Shaping a nanobody against a bacterial esterase

The target is a bacterial protein containing an SGNH hydrolase-type esterase domain, and the sequence shown may cover only that domain.

Target sequence: MKKMKKIIIFGDSIAAGLFQGEVAHILDSYLSDALNSLGKTDFTITNLGKKGDSTTSCLERLNQLTKQEKTAEYVVMNVGINDAINQRNNQETYQKNLQQMIQQFRNSHIILVGPSYVDEKIKTQTVPKILIEYGKIAKKVAESMKVDFIDFYHYEKTFEDPSLYLQEDGLHPSKLGYHFLSTLIAQCIQIKEQQ

The binder is a nanobody of 120 residues.

Starting sequence: QVQLQESGGGLVQPGGSLRLSCAASGSSSIPVFMGWYRQDPGKGRELVALILSDGFAIYAGSVKGRFTISRDNAKNTVYLEMSSLKPEDTAVYYCNALVMGRYGRFEEFWGQGTQVTVSS

A model of the two together, with the target as the first chain:
Amino acid sequence: MKKMKKIIIFGDSIAAGLFQGEVAHILDSYLSDALNSLGKTDFTITNLGKKGDSTTSCLERLNQLTKQEKTAEYVVMNVGINDAINQRNNQETYQKNLQQMIQQFRNSHIILVGPSYVDEKIKTQTVPKILIEYGKIAKKVAESMKVDFIDFYHYEKTFEDPSLYLQEDGLHPSKLGYHFLSTLIAQCIQIKEQQ
Amino acid sequence: QVQLQESGGGLVQPGGSLRLSCAASGSSSIPVFMGWYRQDPGKGRELVALILSDGFAIYAGSVKGRFTISRDNAKNTVYLEMSSLKPEDTAVYYCNALVMGRYGRFEEFWGQGTQVTVSS
């Protein structure tokens, strides 16, 4: 029997792979494809992303899961946009909540994905500095708790036109955006597998 | 250190074809993406095409349908097949890659550029 390693994807609508208004789990298939392109075919993916989650609602959901439901070799955590742009949680609460979420998965290799780029030309009420500040908090938490960190905002901004990574709503990733995120995650997993 | 080595540039007549290649060396991991930018003198670099490690590719509108990007992950090499070349495709073409570094930090690398000239 081939032994399968489990990946949990946990977080908000981006983690859920929201596409054209539907929870499509598009990130699951793209991550599987990215891992296959690296010769890693022994993974299964469980997606626990939920549209609209903040770190507070993520913790509420985690407290309702069994120990077995939280068991995996890898956990991809992608949450924080709703904390930041909808003022669901201030910076101190966001930090404490991330720490608690990471602790609930302490037996897994955790990959924390920071809040992504949002096009302020479309989401005109979004203050870009807030996303940068919350991303810095996520980075500091990841460093202090020794988990891997993907500064997705930073990598999206390396593109001359980062809007290519976004759907028309200026927030949720486009197909290119989900492909990019999945290849970043797959590389983090491959590097850890080689250790 | 990661290094990008380009080849395949040159002089070609309008309507002609060229194939650019770029090999990444000094990396133990497959680049997240590889791609091509081009630059006219005195202007900024513009994206031509980019391909992710899973094979997903994007193209600038000005080259869509005329250029094809592909990659060979085993060789860490990206290719740009350019056809139906026009004088406005004349530029220095730069290879670009994003490669996994330490502690989940990716780094961007650039080649030295290869000249493509489309002229009669």
């Amino acid at each position: 029997m081939k032994k399968m390693k489990k990946i949990i994807i946990f977080g908000d609508s981006i983690a859920a792979g929201l596409f054209q208004g539907e929870v499509a789990h598009i990130l699951d298939s793209y991550l599987s494809d990215a891992l296959n392109s690296l010769g890693k075919t022994d993974f299964t993916i469980t997606n626990l992303g939920k549209k609209g989650d903040s770190t507070t609602s993520c913790l509420e959901r985690l407290n309702q899961l069994t120990k077995q439901e939280k068991t995996a070799e890898y956990v991809v955590m992608n949450v924080g946009i709703n904390d930041a742009i909808n003022q669901r949680n201030n910076q101190e609460t966001y930090q404490k909540n991330l720490q608690q979420m990471i602790q609930q998965f302490r037996n897994s290799h955790i990959i924390l994905v920071g809040p992504s780029y949002v096009d302020e030309k479309i989401k005109t009420q979004t203050v870009p500095k807030i996303l940068i500040e919350y991303g810095k908090i996520a980075k500091k938490v990841a460093e202090s708790m020794k988990v891997d960190f993907i500064d997705f905002y930073h990598y999206e901004k390396t593109f001359e036109d980062p809007s290519l990574y976004l759907q028309e709503d200026g927030l949720h990733p486009s197909k290119l955006g989900y492909h990019f995120l999945s290849t970043l995650i797959a590389q983090c997993i491959q590097i850890k597998e080689q250790q | 250190q990661v290094q990008l080595q380009e080849s395949g540039g040159g002089l070609v007549q309008p309507g002609g074809s060229l194939r650019l290649s770029c090999a990444a060396s000094g990396s133990s991991s497959i680049p997240v993406f590889m791609g091509w930018y081009r630059q006219d003198p005195g202007k900024g670099r513009e994206l031509v095409a980019l391909i992710l490690s899973d094979g997903f590719a994007i193209y600038a509108g000005s080259v869509k349908g005329r250029f094809t990007i592909s990659r060979d992950n085993a060789k860490n090499t990206v290719y740009l097949e350019m056809s139906s070349l026009k004088p406005e495709d004349t530029a220095v073409y730069y290879c670009n890659a994003l490669v996994m570094g330490r502690y989940g930090r990716f780094e961007e690398f650039w080649g030295q550029g290869t000249q493509v000239t489309v002229s009669s």

The site is mostly helical. It includes the target's aromatic Y155, F159 and F180, its aliphatic L176, L184 and I191, and its polar H179, T183 and Q187. All structures and outcomes here are a model's predictions, plausible but untested by experiment.

Numbering is sequential along each chain, not by an antibody scheme. Residues above 120 belong to the target, and lower ones to the nanobody unless stated otherwise. CDR1, CDR2 and CDR3 are the nanobody's binding loops. Each variant is built on, and compared with, the baseline: the best design so far.

What does D54→N do in CDR2?

Result: Predicted affinity is higher, and this becomes the baseline. Asparagine keeps aspartate's hydrogen bond to H179 but gives up packing on the target's A34 and T183, while F33 and E108 gain contact with T158. A neutral amide may suit this spot because it bonds without bringing a charge into the interface.

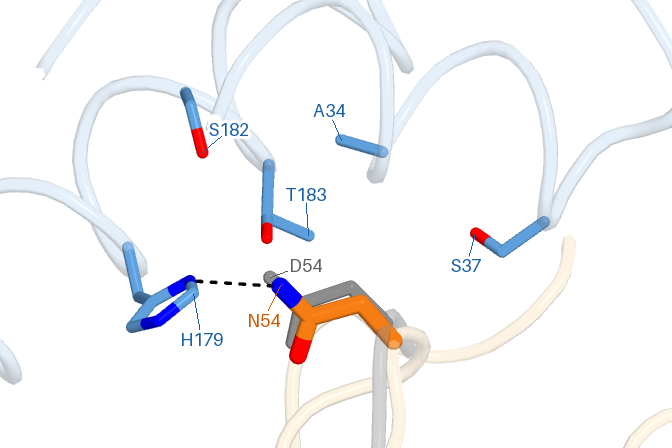
D54→N near target A34, H179 and T183, with the old side chain gray, the new one orange and target residues blue. These views use one predicted model apiece and draw its polar contacts as dashes; the text goes by what most predictions agree on, which may be fewer bonds.

What about N54→F with I58→M?

Result: Predicted affinity is much lower. F54 lies against L176 and H179 but cannot make asparagine's hydrogen bond. M58 trades L164 and L176 for F159. Losing the bond may matter, though either mutation could be responsible.

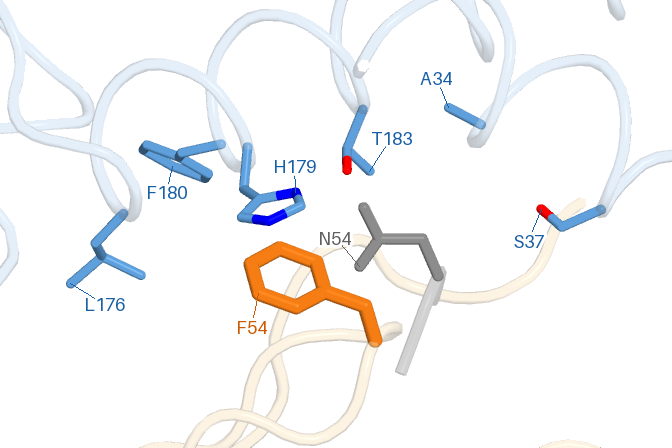
N54→F beside target L176 and H179.

How does S53→K fare in CDR2?

Result: The variant has far lower predicted affinity. Serine only grazes the target's S37 and T183, and with lysine the model finds no reliable binding arrangement. A long, charged side chain may be hard to accommodate here.

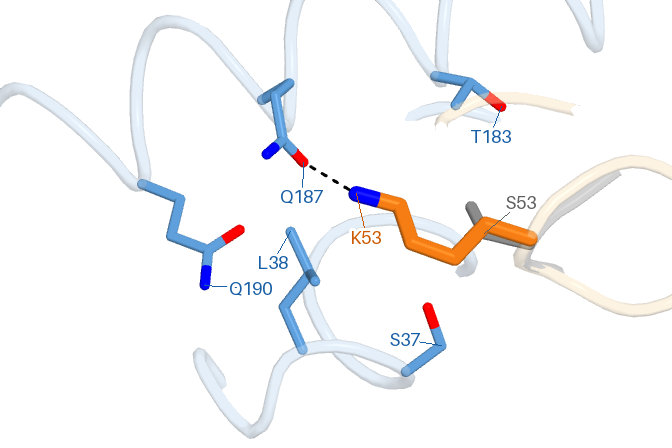
S53→K near target S37, T183 and Q187.

What comes of S29→H in CDR1 and F106→M in CDR3?

Result: Predicted affinity is about the same, so the baseline stays. Where serine brushed Q187, histidine rests on I191 and hydrogen-bonds to Q194. M106 keeps the backbone bond to Y155 but loses Q187 and C188. Gain and loss may cancel.

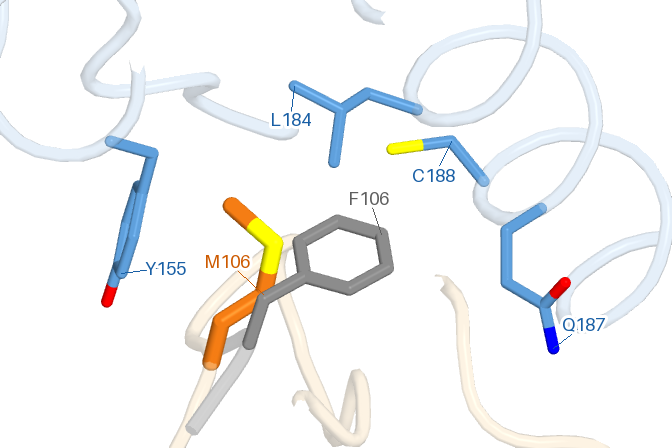
F106→M among target Y155, L184, Q187 and C188.

What if CDR2 takes L50→H and F56→D?

Result: This pair gives much lower predicted affinity. H50 still meets F159, but D56 retains only L176 of the K175, L176 and H179 surface that phenylalanine covered. Both mutations put polar groups against greasy side chains, a likely cost.

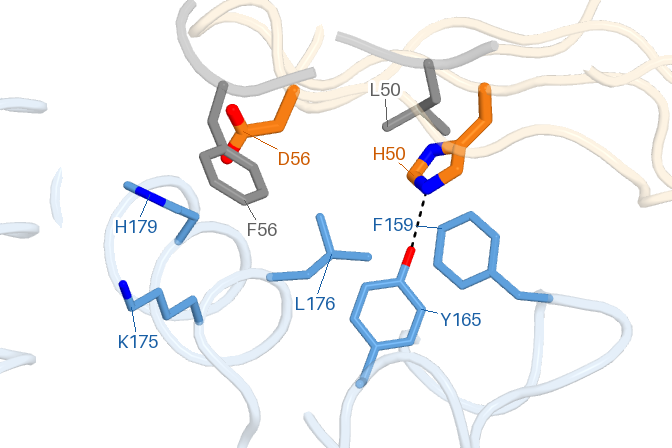
F56→D and L50→H near target F159, K175, L176 and H179.

What happens with L52→A in CDR2?

Result: Predicted affinity is far lower. Leucine nestles against L176, H179 and F180, and with alanine the model cannot place the nanobody with confidence. A methyl group probably leaves this central hydrophobic space unfilled.

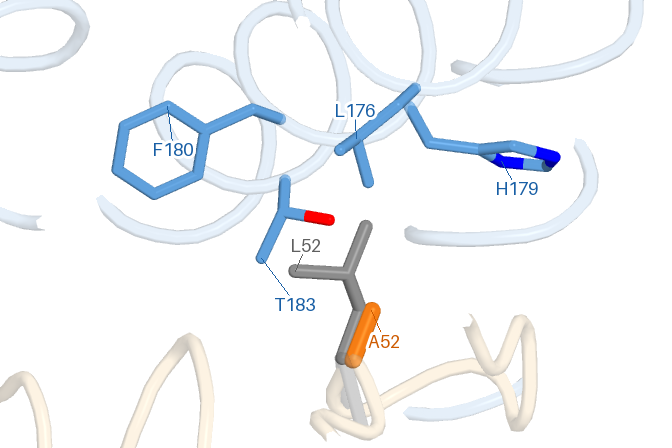
L52→A beside target L176, H179 and F180.

How do L50→F, I58→P and L98→D work together?

Result: They leave predicted affinity much lower. F50 stays on F159, while P58 keeps L176 but loses L164. In CDR3, D98 swaps leucine's packing on F180 for contact and a hydrogen bond with Y155, and F106 loses its backbone bond there. Burying a charge or constraining the backbone with proline could each hurt.

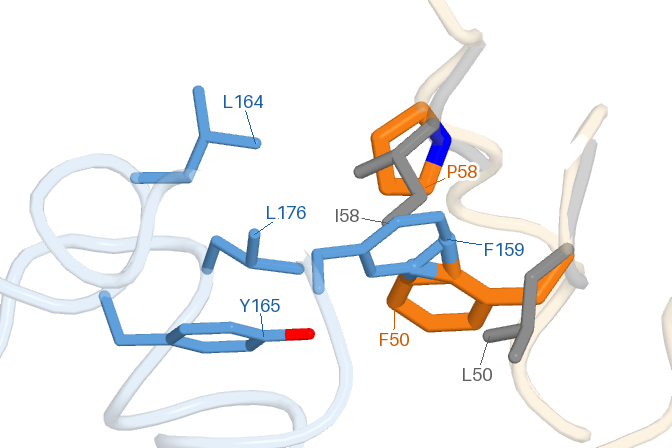
I58→P and L50→F near target F159, L164 and L176, with the old binder overlaid on the new pose.

What follows from G101→Y, R102→P and F106→G in CDR3?

Result: Predicted affinity is higher, and all three join the baseline. Positions 101 and 102 had no stable contact, but now Y101 skims I191 and P102 sits against it. G106 sheds the ring's packing yet keeps the backbone bond to Y155, and M100 shifts from I191 to L184 and Q187. The loop may be seated better, though no single mutation can be credited.

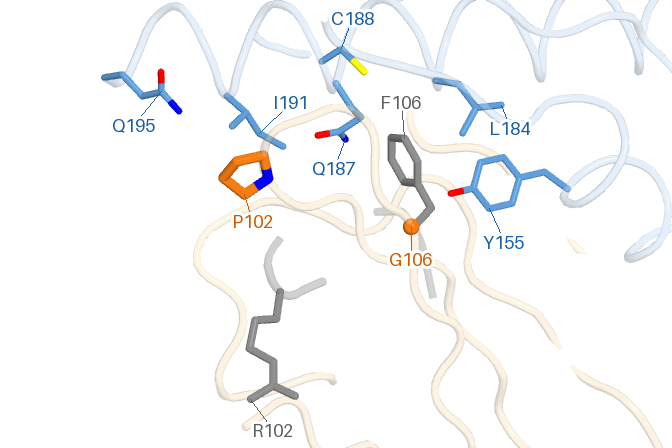
F106→G and R102→P near target Y155, L184, Q187 and I191.

What about I30→D in CDR1 with G104→Y in CDR3?

Result: Much lower affinity is predicted. D30 keeps the backbone bond to Q187 but loses isoleucine's hydrophobic contact with the target's L38. Y104 exchanges glycine's backbone bond to Y155 for packing and hydrogen bonds at A142 and E143. Y103 also loses its backbone pairing with F149, suggesting a displaced loop.

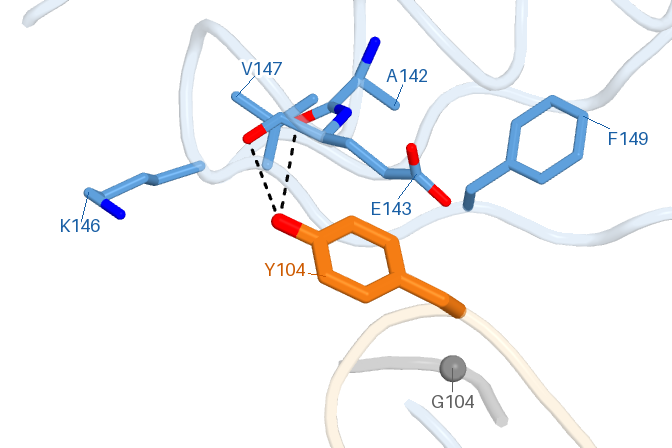
G104→Y near target A142, E143 and F149, with the old binder overlaid on the new pose.

What does F56→Y do?

Result: Predicted affinity barely moves, and F56 stays. Tyrosine loses K175 but still covers L176 and H179, so the ring seems to matter more than the added hydroxyl.

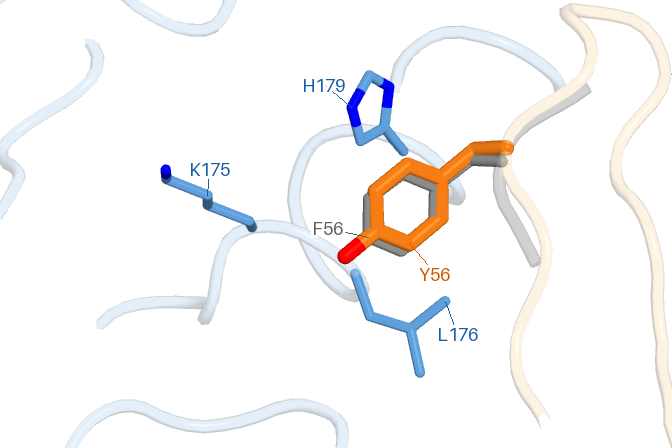
F56→Y beside target K175, L176 and H179.

What about F56→P with G104→N?

Result: Predicted affinity is far lower. Proline retains only H179 of the ring's partners, and N54 loses its hydrogen bond. N104 bonds to D148 and touches F149 and C188, but gives up the backbone bond to Y155. The new contacts apparently cannot repay these losses.

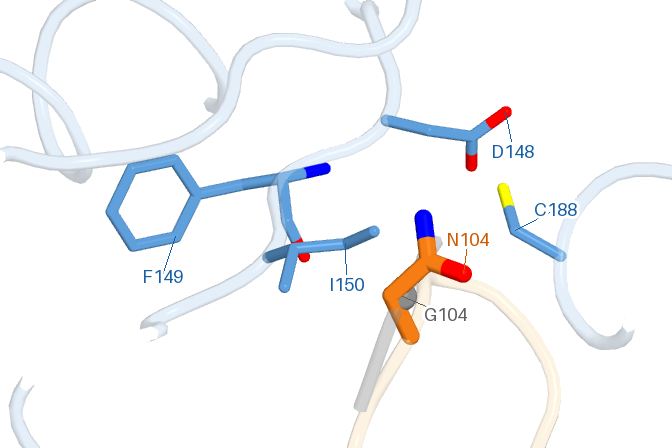
G104→N near target D148, F149 and C188.

How does CDR3 respond to G104→L and G106→W?

Result: Here predicted affinity is much lower. L104 lies against D148, F149 and C188, and W106 against Y155, but both glycine backbone bonds to Y155 disappear. Since phenylalanine and methionine kept that bond at 106, position 104 is the likelier problem, though this is not isolated.

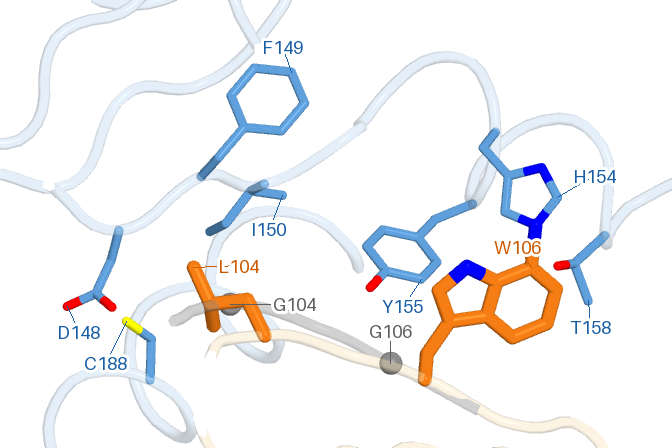
G104→L and G106→W near target D148, F149, Y155 and C188.

What does I58→V change?

Result: Predicted affinity is essentially level, so I58 remains. The shorter valine holds L176 and lets go of F159, which suggests that this particular contact contributes little.

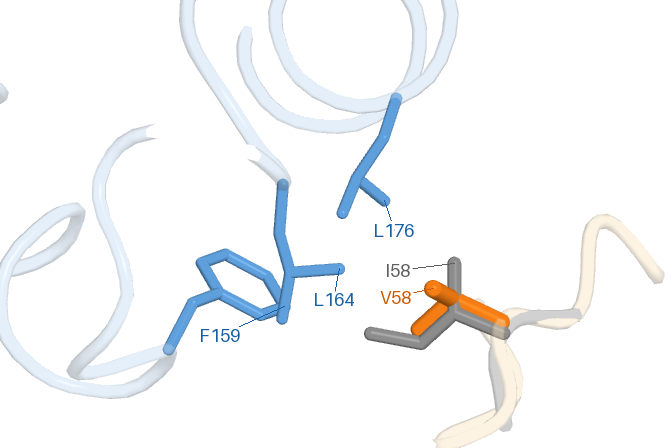
I58→V near target F159, L164 and L176.

What comes of F56→Y, I58→L and Y103→D?

Result: There is little difference in predicted affinity, and none is kept. Y56 again covers L176 and H179, L58 moves from F159 and L176 to L164, and D103 loses the backbone pairing with F149. New contacts, including a bond from S53 to Q187, may compensate.

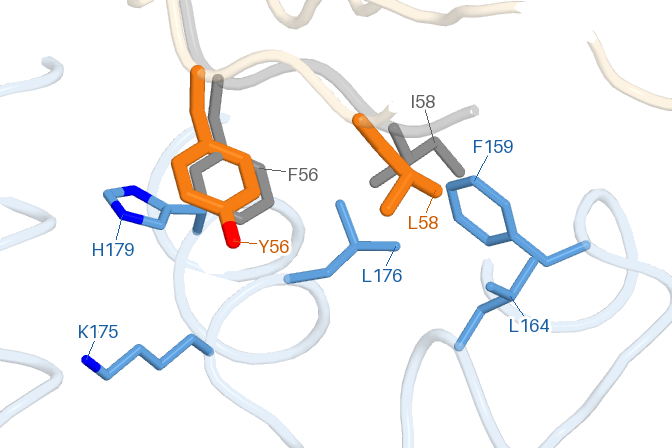
F56→Y and I58→L near target F159, L164, L176 and H179.

How does L98→F fare?

Result: Predicted affinity is about unchanged, and the baseline holds. Phenylalanine keeps leucine's contact with Y155 and trades F180 for T158 and L184. This position appears to accept either hydrophobic shape.

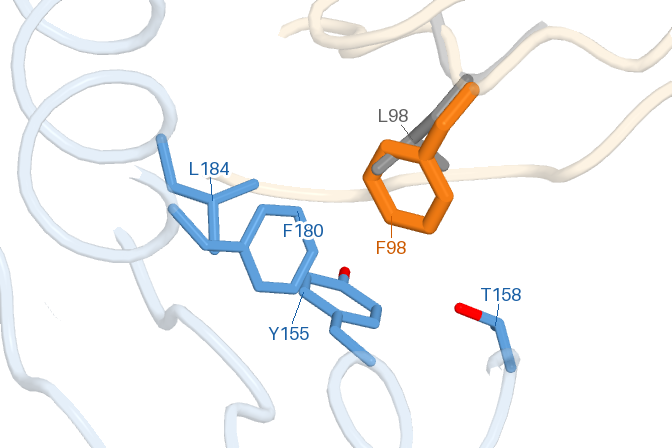
L98→F among target Y155, T158, F180 and L184.

What about S29→T, I58→E and P102→V?

Result: Predicted affinity is lower. Like serine, T29 makes only glancing contact. E58 keeps L176 but loses F159, and V102 merely brushes I191, where proline packed. Valine at 58 lost F159 harmlessly, so glutamate's charge or the missing proline is a likelier cause.

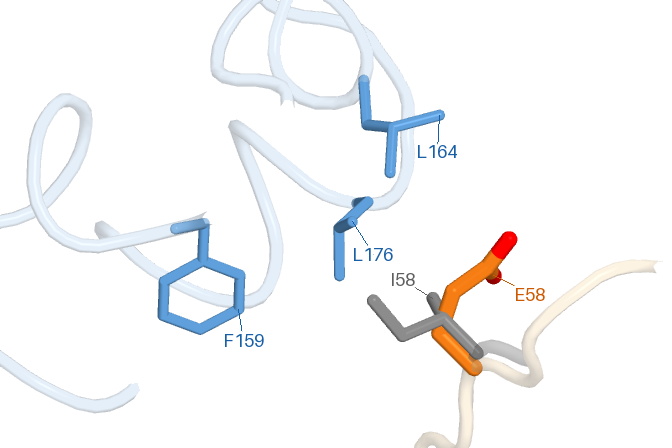
I58→E near target F159, L164 and L176.

What happens with V32→H in CDR1, L98→M and Y103→I?

Result: The variant's predicted affinity is far lower. H32 retains valine's contacts with F180, T183, L184 and Q187 and adds hydrogen bonds to T183 and the L184 backbone. M98 loses F180, and I103 loses the pairing with F149. Other variants lost each of those with little effect, so a bulky polar group at 32 is suspect, though the contacts do not settle it.

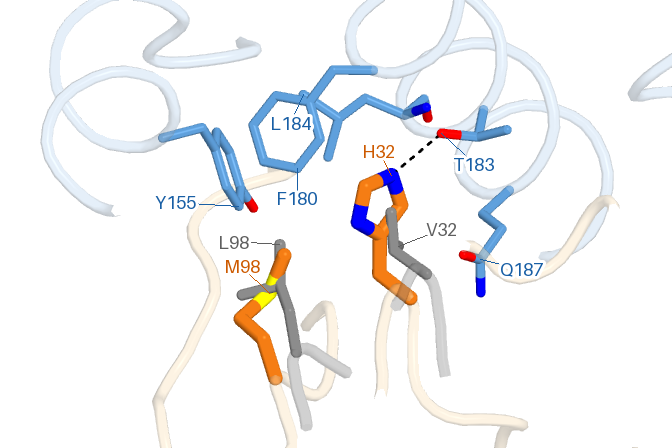
V32→H and L98→M near target Y155, F180, T183 and L184.

What do S29→Q and S53→F do?

Result: Predicted affinity is higher, and both are kept. Each serine barely reached the target. Q29 now rests on I191 and hydrogen-bonds to Q194, while F53 spreads across the target's A34, S37, L38, T183 and Q187. N54 gains a bond to the target's D33. H29 made similar contacts without a net gain, hinting that the ring at 53 matters more, but neither mutation is tested alone.

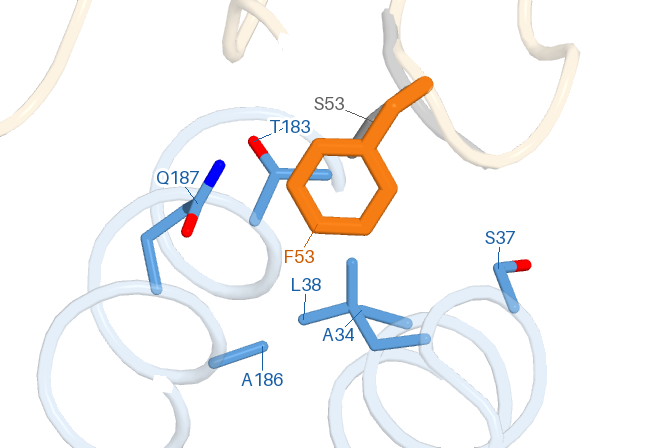
S53→F among target A34, S37, L38, T183 and Q187.

This variant is the best overall, with far higher predicted affinity than the start and a confidently modelled interface. It carries S29→Q, S53→F, D54→N, G101→Y, R102→P and F106→G.

Final sequence: QVQLQESGGGLVQPGGSLRLSCAASGSSQIPVFMGWYRQDPGKGRELVALILFNGFAIYAGSVKGRFTISRDNAKNTVYLEMSSLKPEDTAVYYCNALVMYPYGRGEEFWGQGTQVTVSS

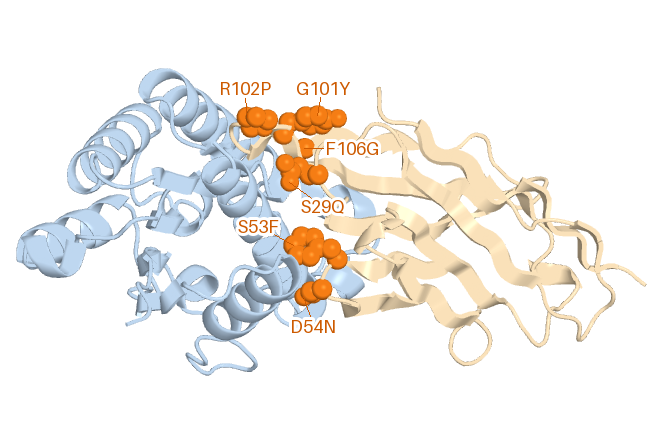
The final complex, with the target pale blue, the binder pale orange and side chains that differ from the start as orange spheres.

What does this target want from a binder?

The predictions favor a hydrophobic center over L176, F180 and L184, supplied by leucine at 52, valine at 32 and leucine or phenylalanine at 98. They favor an aromatic ring at 56 and an aliphatic side chain at 58, with L50 on F159 and I30 on the target's L38. Around this center they prefer a neutral amide at 54 for H179 and, as a pair, phenylalanine at 53 and glutamine at 29. The favored CDR3 combines Y101 and P102 near I191 with glycines at 104 and 106, whose backbone bonds to Y155.

The predictions argue against shrinking L52 or putting lysine at 53. Less firmly, because these mutations come in combinations, they disfavor acidic residues at 30, 56, 58 and 98, proline at 56 or 58, histidine at 32 and replacing G104. Extra contacts alone do not guarantee higher predicted affinity.